# Minibinder mutations against a Parcubacteria phosphoribosyltransferase domain-containing protein

Target sequence: MDKKLQQIALDFYKSKAIKFSKEGFKFNLHAEHPEAPLSPNYLNLRDVFRDPRIRKNIAKQIVPIVKKLRPDILVDLPQSISPITTTISDITKIPMISIRSEALKGIKKNHGVKQSINGAFKNRQKVLIIDDVVSSYAFTKIKAIKVLKENGLKVIPKIIVVVDREEGGKEKLKKLKFDLINILGFKDILNLYLLKKLITKQDYKKSLEYGKFAKDYVLKET

Starting binder sequence: MRYKVSELSVKFILERLRQAIRSGDRRVIRHAAKFLRDALRDYSPGDPLAIQVREALREAAAA

In silico complex, binder last:
């Protein structure tokens, strides 16, 4: 992990975007699967993307990848990643579109607007999805791909995320012929935090074991 | 043929089941037992982990 990536990961810790708990964290998954172990950590990047310094540093890591992929349009998946995608759009001068939150959640009800997408686009334009995190399930990404294709867009078969939790979502996307490009991997973040003595050896071990369980659980279903 | 869950995953759910038996959490008992019964299909009867799982499932049925 280079110095710039290390600083981003340290900023996540200092801003409490990543938290650790012995009691564990309960997610919506546990409503359907109460037998699943609680997560020993919690990751939410929503607030850190609203810090201009942190946002700019993350965007600078993504911009070279975006330029290499040469999309016509950047795809925003509201709301967590939106400040990053907007910043990248400004730097690269590549326009963006946003998939409406209700379309990503499958709540496509009888609203008066047919469009699930805000922004200008044309048939067959190449679009690139950028998002904050991928974990065990890539439902939002899979739904986004479907919405974009239904609107006549060509979806570049790569998805950029800031953090891959390494919990099975990468494998799910691969089955759909999509490659995940992550800025940070969760194991590398944990290694850094252990090295810097920000977490205990027990927090580290439990987090690695949870990741293996989550991936195993997801792949069992697949 | 079918995906075989790791021993780590089976051990996690086994511990979850044992905790649920102690606490009387019947919903967790039911779901954990279902997971473990399915996982046993991929283990030979004499496997030490499978033996522990069967013991816990018997305890769950008595709870």
């Amino acid at each position: 992990m280079d110095k710039k990536l290390q600083q981003i990961a340290l900023d996540f810790y200092k801003s409490k975007a990543i938290k650790f708990s012995k009691e564990g964290f309960k997610f919506n998954l546990h409503a359907e699967h109460p037998e699943a172990p609680l997560s020993p950590n919690y990751l939410n990047l929503r607030d850190v993307f609203r810090d201009p310094r942190i946002r700019k540093n993350i965007a600078k890591q993504i911009v070279p990848i975006v330029k290499k992929l040469r999309p016509d349009i950047l795809v925003d998946l509201p709301q967590s990643i939106s400040p990053i995608t907007t910043t990248i759009s400004d730097i690269t001068k590549i326009p963006m579109i946003s998939i409406r939150s209700e379309a990503l959640k499958g709540i496509k009800k009888n609203h008066g607007v047919k469009q699930s997408i805000n922004g200008a686009f044309k048939n067959r334009q190449k679009v690139l999805i950028i998002d904050d995190v991928v974990s065990s399930y890539a439902f939002t990404k899979i739904k986004a791909i479907k919405v974009l294709k239904e609107n006549g867009l060509k979806v570049i078969p790569k998805i950029i995320v800031v953090v891959d939790r390494e919990e099975g979502g990468k494998e799910k996307l691969k089955k759909l012929k999509f490659d995940l490009i992550n800025i940070l991997g969760f194991k590398d973040i944990l290694n850094l935090y252990l090295l810097k003595k920000l977490i205990t050896k027990q927090d580290y071990k439990k987090s690695l074991e949870y990741g293996k369980f989550a991936k195993d659980y997801v792949l069992k279903e697949t | 043929m079918r995906y075989k869950v790791s021993e780590l995953s089976v051990k996690f759910i086994l511990e979850r089941l044992r905790q649920a038996i102690r606490s009387g959490d019947r919903r967790v008992i039911r779901h954990a037992a279902k997971f473990l019964r399915d996982a046993l299909r991929d283990y030979s009867p004499g496997d030490p982990l499978a033996i522990q799982v069967r013991e816990a499932l018997r305890e769950a049925a008595a709870a």

All structures and binding effects here come from computed models of the interface, not from measurements.

## p.Ser9Thr

Computed binding is essentially unchanged by p.Ser9Thr, so the starting design remains the running best. In the binder's first helix, Ser9 lies against target Phe213 and hydrogen-bonds to target Asp216. Threonine keeps both interactions and fits more closely against Asp216, which suggests room for its extra methyl group.

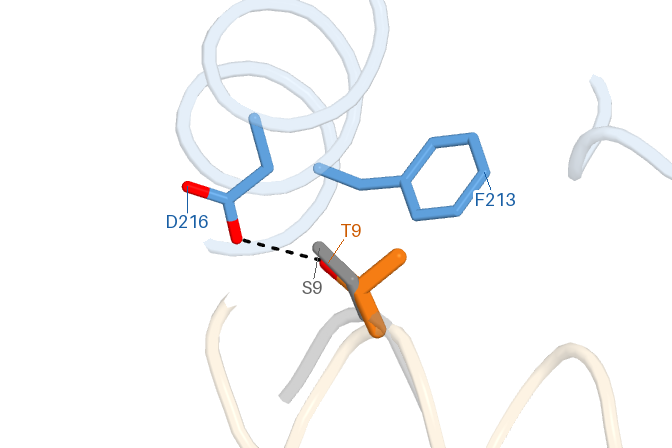
The p.Ser9Thr site near target Phe213 and Asp216, with the old side chain gray, the new one orange and target residues blue. Dashes in these pictures mark polar contacts in a single prediction; only those that persist from model to model count as bonds in the text.

## p.Ser9Ala + p.Phe12Trp + p.Ile13Thr + p.His31Arg

This variant is predicted to impair binding. Alanine removes the hydroxyl that bonds to target Asp216. The other mutations replace binder Phe12 (against target Pro37, Glu209 and Phe213), Ile13 (against target Glu35 and Phe213) and second-helix His31 (against target Pro34 and Glu35). No reliable complex emerges, leaving the cause unresolved.

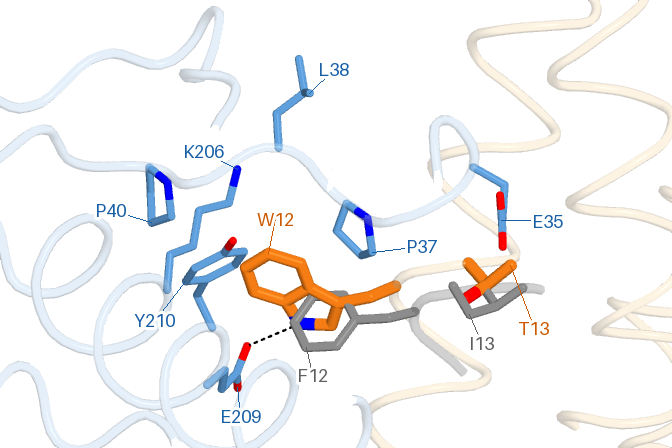
Mutations p.Phe12Trp and p.Ile13Thr with target Glu35, Pro37, Glu209 and Tyr210.

## p.Lys4Leu + p.Phe12Ile + p.Arg16Met + p.Arg27Asn

Computed binding goes down with these mutations. Binder Lys4 only grazes the target, but Arg16 and Arg27 hydrogen-bond to the backbone of target Pro34 and Ala31, respectively. Methionine cannot donate such a bond, asparagine has less reach, and isoleucine removes the ring at position 12. Any of these could matter, as the variant's placement is uncertain.

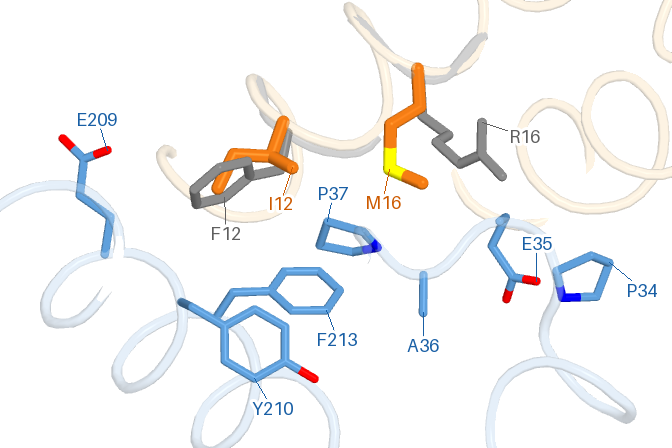
Mutations p.Phe12Ile and p.Arg16Met, overlaid on the earlier pose, near target Pro34, Pro37 and Phe213.

## p.Leu8Phe + p.Arg16Lys + p.Phe35Tyr + p.Asp38Gln

The combination is predicted to be tolerated, without displacing the running best. Binder Phe8 retains leucine's contacts with target Glu209 and Lys212, and binder Tyr35 retains those with target Tyr217 and Lys220. Gln38 trades a salt bridge to Lys220 for a hydrogen bond, while Lys16 loses arginine's backbone bond and only brushes the target loop. Individual gains and losses could be cancelling.

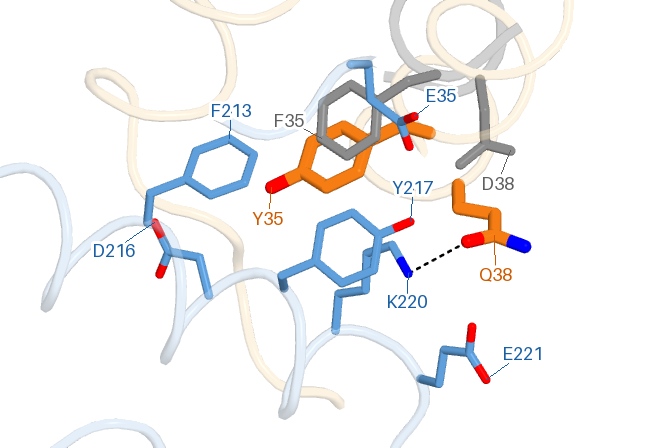
Mutations p.Phe35Tyr and p.Asp38Gln beside target Tyr217 and Lys220.

## p.Phe12Trp

Alone, p.Phe12Trp leaves computed binding about level and is not kept. The larger ring preserves contacts with target Pro37, Glu209 and Phe213 and also reaches target Tyr210. The site apparently accommodates a bigger aromatic group without rewarding it.

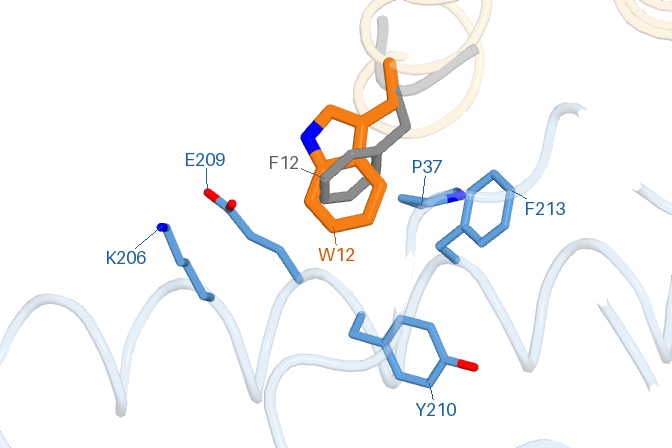
The p.Phe12Trp site among target Pro37, Glu209, Tyr210 and Phe213.

## p.Tyr3Leu + p.Ser6Gly + p.Arg16Lys

Together these mutations are predicted to be damaging. In the binder's N-terminal loop, Tyr3 hydrogen-bonds to target Asp216 and rests against target Leu219 and Lys220, while Ser6 bonds to Asp216 through its backbone. The new contacts cannot be modelled reliably. Since Lys16 appeared in a tolerated variant, the missing tyrosine or glycine's added flexibility is the likelier cause.

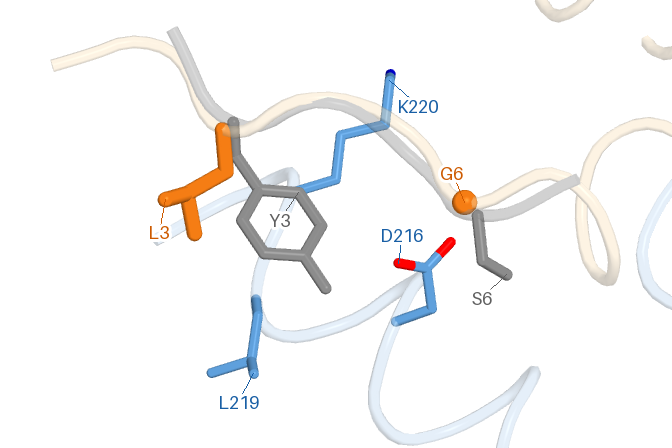
Mutations p.Tyr3Leu and p.Ser6Gly, overlaid on the earlier pose, with target Asp216, Leu219 and Lys220.

## p.Leu8His + p.Arg16Glu + p.Arg27Met

Computed binding falls for this variant. Histidine makes the binder's contact with target Glu209 and Lys212 more polar, and both arginines that bond to the target backbone are gone. With no dependable pose, repulsion between binder Glu16 and target Glu35 is only one possible explanation.

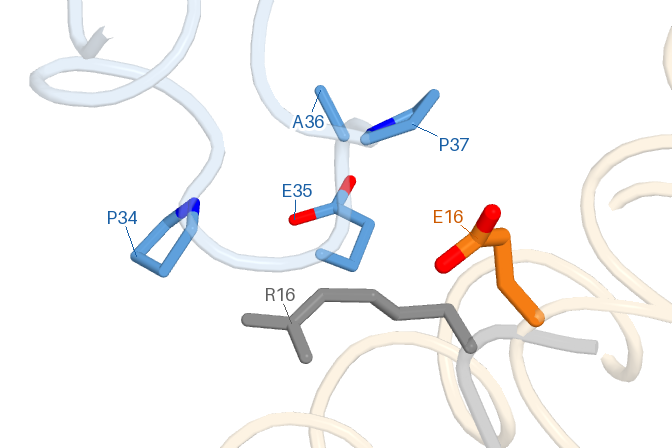
The p.Arg16Glu site beside target Pro34 and Glu35.

## p.Ile13Thr

On its own, p.Ile13Thr is predicted to improve binding and becomes the running best. Isoleucine's contacts with target Glu35 and Phe213 give way to a hydrogen bond with target Tyr217, suggesting that a small polar partner suits this spot. Binder Leu8 shifts from target Glu209 and Lys212 to Phe213, binder Phe12 leaves Glu209, and binder Val28 and Ala32 now meet Glu35. The earlier combination containing Thr13 evidently masked its benefit.

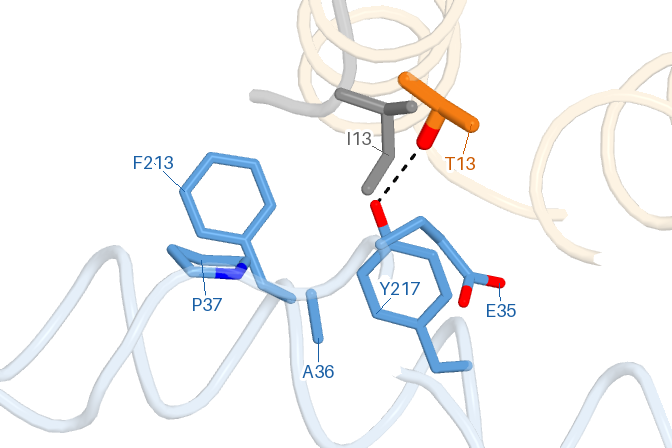
The p.Ile13Thr site with target Glu35, Phe213 and Tyr217.

## p.Ser9Trp + p.Arg27Phe + p.Ala32Arg + p.Asp42Glu

Computed binding drops sharply with this set. Bulky residues replace binder Ser9, against target Phe213 and Asp216, and binder Ala32, against target Glu35. Arg27's backbone-binding group is removed, and the binder's salt-bridge partner for target Lys220 at position 42 is lengthened. Crowding is plausible, though no trustworthy pose confirms it.

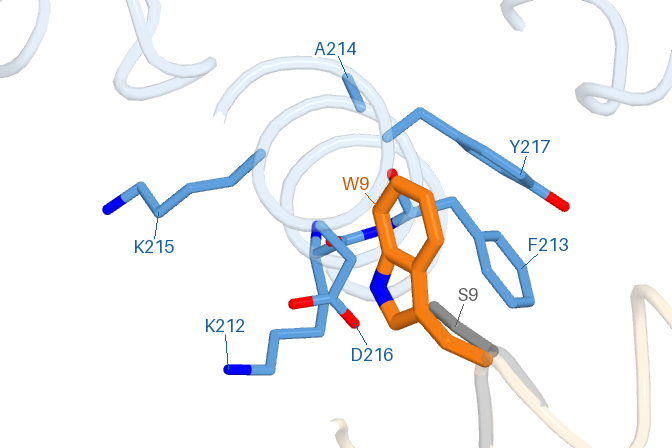
Mutation p.Ser9Trp, overlaid on the earlier pose, near target Phe213, Asp216 and Tyr217.

## p.Arg27Val + p.His31Val + p.Phe35Gln + p.Asp42Glu

These second-helix mutations are predicted to impair binding severely. Valines shorten both binder Arg27 and His31, which contact target Pro34, and glutamine removes the ring lying against target Tyr217 and Lys220. Glu42 keeps its charge but alters its reach. The complex is too uncertain to apportion the loss.

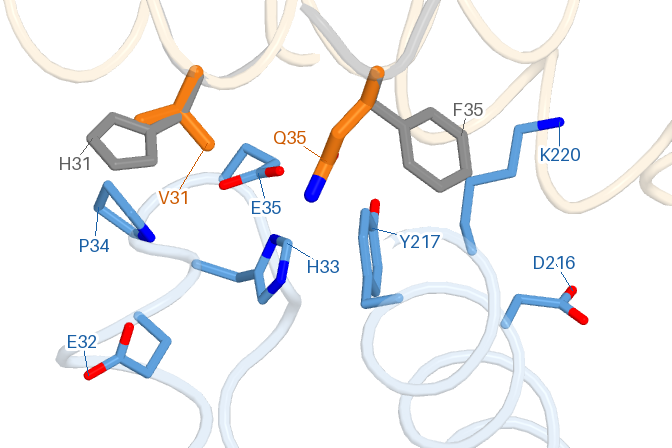
Mutations p.Phe35Gln and p.His31Val, overlaid on the earlier pose, with target Pro34, Tyr217 and Lys220.

## p.Ser6Tyr + p.Ser9Trp + p.Arg27Val

The variant is predicted to be highly damaging. Alongside the loss of binder Arg27, large rings replace two serines that hydrogen-bond to target Asp216. The model cannot settle on a binding mode, but both variants containing Trp9 fare poorly, consistent with limited space there.

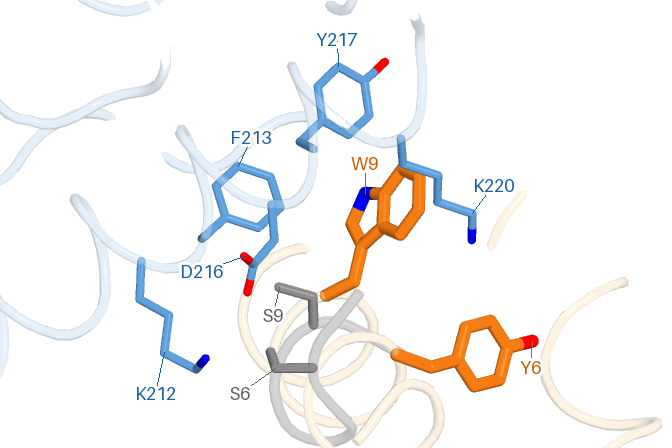
Mutations p.Ser9Trp and p.Ser6Tyr near target Lys212, Phe213 and Asp216.

## p.Phe12Tyr + p.Arg16Leu + p.Val28Leu

Computed binding goes down steeply here. Tyrosine adds a hydroxyl near target Pro37 and Phe213, and Leu28 enlarges the binder's contact residue for target Pro34 and Glu35. Leu16 cannot make arginine's bonds to the backbone of those last two residues. That is a reasonable suspect, although the new pose is unresolved.

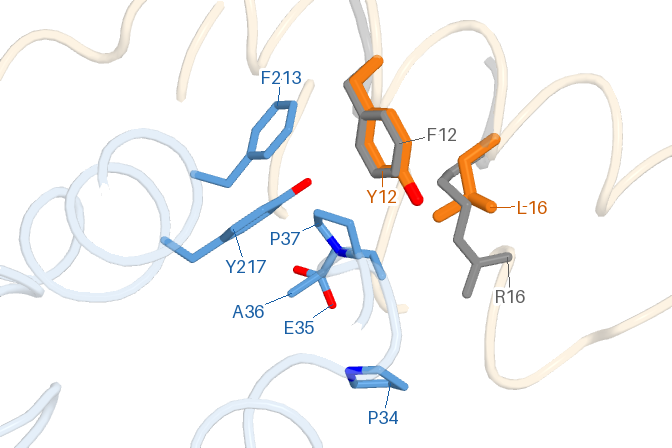
Mutations p.Phe12Tyr and p.Arg16Leu with target Pro34, Glu35, Pro37 and Phe213.

## p.Arg16Tyr

By itself, p.Arg16Tyr is predicted to impair binding greatly. The binder's arginine hydrogen-bonds to the backbone of target Pro34 and Glu35, whereas the tyrosine variant has no convincing placement. Given the earlier tolerance of lysine in combination, a flexible, positive side chain may suit this acidic loop better than a rigid ring.

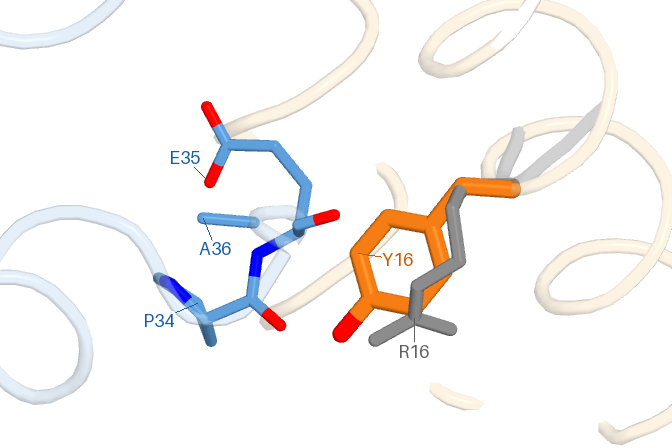
Mutation p.Arg16Tyr, overlaid on the earlier pose, beside target Pro34, Glu35 and Ala36.

## p.Tyr3Arg + p.Phe12Met + p.Val28Tyr

A large fall in computed binding accompanies these mutations. The binder loses one ring against target Asp216 and Leu219 and another against target Pro37 and Phe213. A bulky ring also replaces valine beside target Pro34 and Glu35. Without a credible pose, lost packing and crowding cannot be told apart.

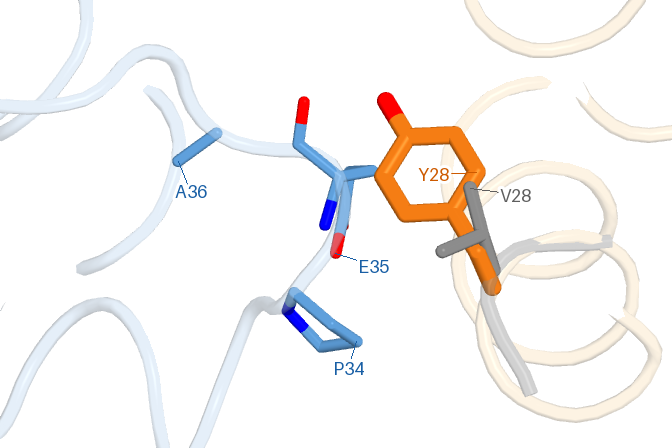
Mutation p.Val28Tyr, overlaid on the earlier pose, near target Pro34 and Glu35.

## p.Phe35Pro

This mutation is predicted to be very damaging. It removes the binder ring resting against target Tyr217 and Lys220, and the variant cannot be positioned reliably. Proline also lacks the backbone NH needed for helical hydrogen bonding, so it may distort the second helix.

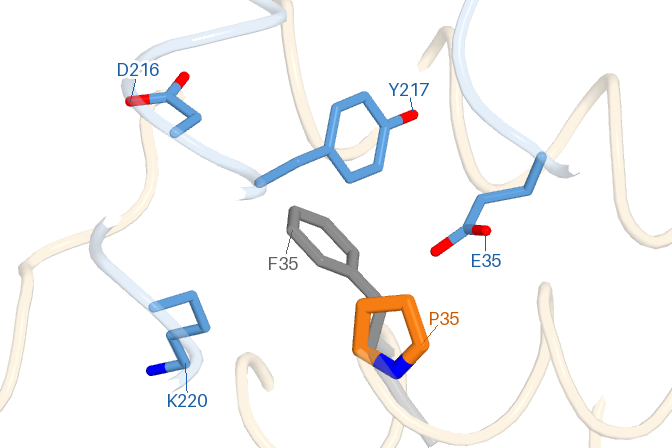
Mutation p.Phe35Pro, overlaid on the earlier pose, with target Tyr217 and Lys220.

## p.Ser6Glu

Computed binding goes down substantially with p.Ser6Glu. The binder's backbone bond to target Asp216 survives, but the serine side chain's bond is lost. Replacing a small hydrogen-bond donor with a negative charge beside that aspartate probably adds repulsion too.

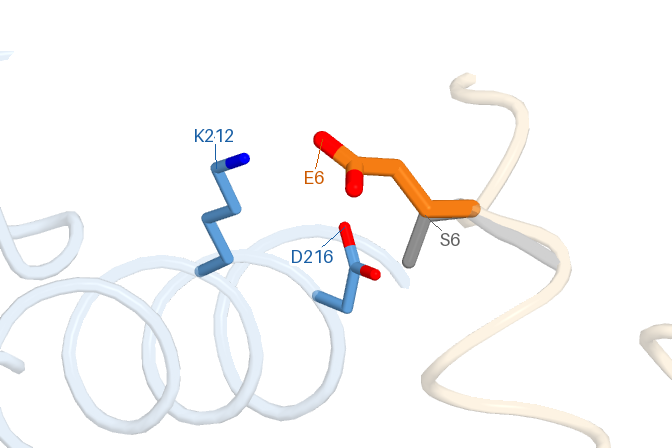
The p.Ser6Glu site near target Lys212 and Asp216.

## p.Val5Ile + p.Ser9Thr + p.Phe12His

The trio is predicted to be advantageous and joins Thr13 in the running best. Binder Ile5 keeps valine's contacts with target Asp216 and Lys220, and His12 keeps a ring against target Pro37 and Phe213. Thr9 retains serine's interactions and also reaches target Tyr217. A snugger fit may explain the gain, but Thr9 alone was neutral in the starting design, and no single mutation can be credited.

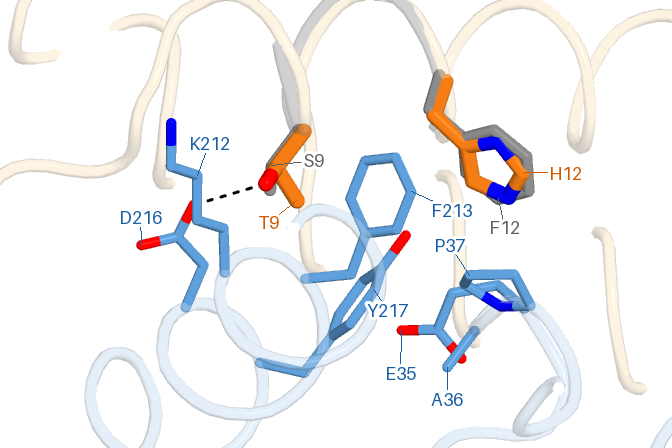
Mutations p.Phe12His and p.Ser9Thr with target Pro37, Phe213, Asp216 and Tyr217.

## p.Val10Ala + p.Arg27Val + p.Val28Ile + p.Arg41Lys

Computed binding goes up, and these mutations are carried into the running best. Binder positions 10 and 41 have no persistent target contact before or after. Val27 gives up the bond to target Ala31 and only skims target Pro34, while Ile28 maintains contact with Pro34 and Glu35. Binder Tyr3 gains packing and a backbone bond with target Lys220, as binder Asp38 loses some contact there. These changes do not clearly explain the gain, but Arg27 proves dispensable in this setting.

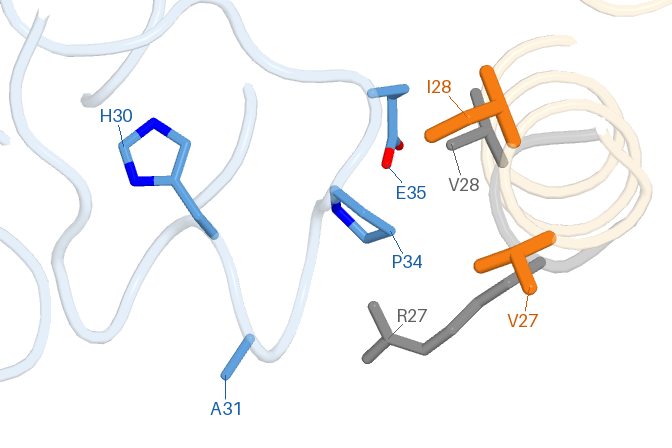
Mutations p.Val28Ile and p.Arg27Val near target Ala31, Pro34 and Glu35.

## The resulting design

Best binder sequence: MRYKISELTAKHTLERLRQAIRSGDRVIIRHAAKFLRDALKDYSPGDPLAIQVREALREAAAA

The overall best carries p.Val5Ile + p.Ser9Thr + p.Val10Ala + p.Phe12His + p.Ile13Thr + p.Arg27Val + p.Val28Ile + p.Arg41Lys. Its interface is modelled with confidence, and its predicted binding is far better than that of the starting design.

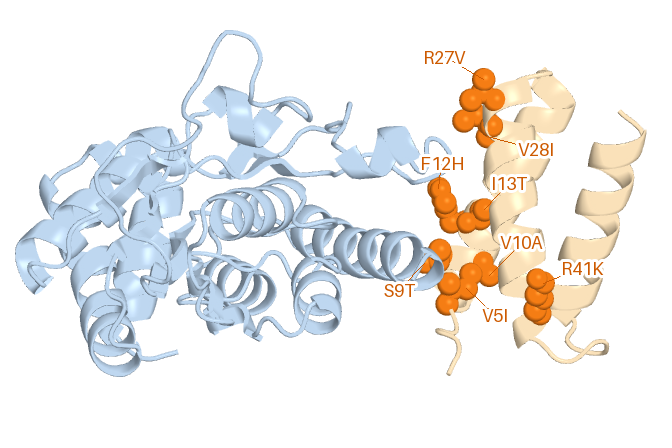
The whole complex, with the target pale blue, the binder pale orange and side chains that differ from the start as orange spheres.

## What the predictions favor

Along the target helix from Glu209 to Lys220, the predictions favor hydrogen-bond donors mixed with close packing. Target Asp216 is a hub for binder Tyr3, Ser6 and a serine or threonine at 9, with Ile5 lying alongside. Threonine at binder position 13, bonded to target Tyr217, is the only gain traced to a single mutation. Target Phe213 is covered by binder Leu8 and a ring at 12, where phenylalanine, tryptophan and histidine are all accommodated. Target Lys220 pairs with the binder's acidic Asp38 and Asp42, next to an aromatic residue at binder position 35.

At the target loop from Pro34 to Pro37, the best design uses binder Arg16 and His12 to hydrogen-bond to the backbone. Binder Ile28, His31 and Ala32 supply the packing, and position 27 needs no long side chain.

The clearest things to avoid in the binder are glutamate at 6, tyrosine at 16 and proline at 35, each predicted to be very damaging alone. Bulky rings at 6, 9 or 28 and the loss of Tyr3 also look unfavorable, though that evidence comes only from combined mutations.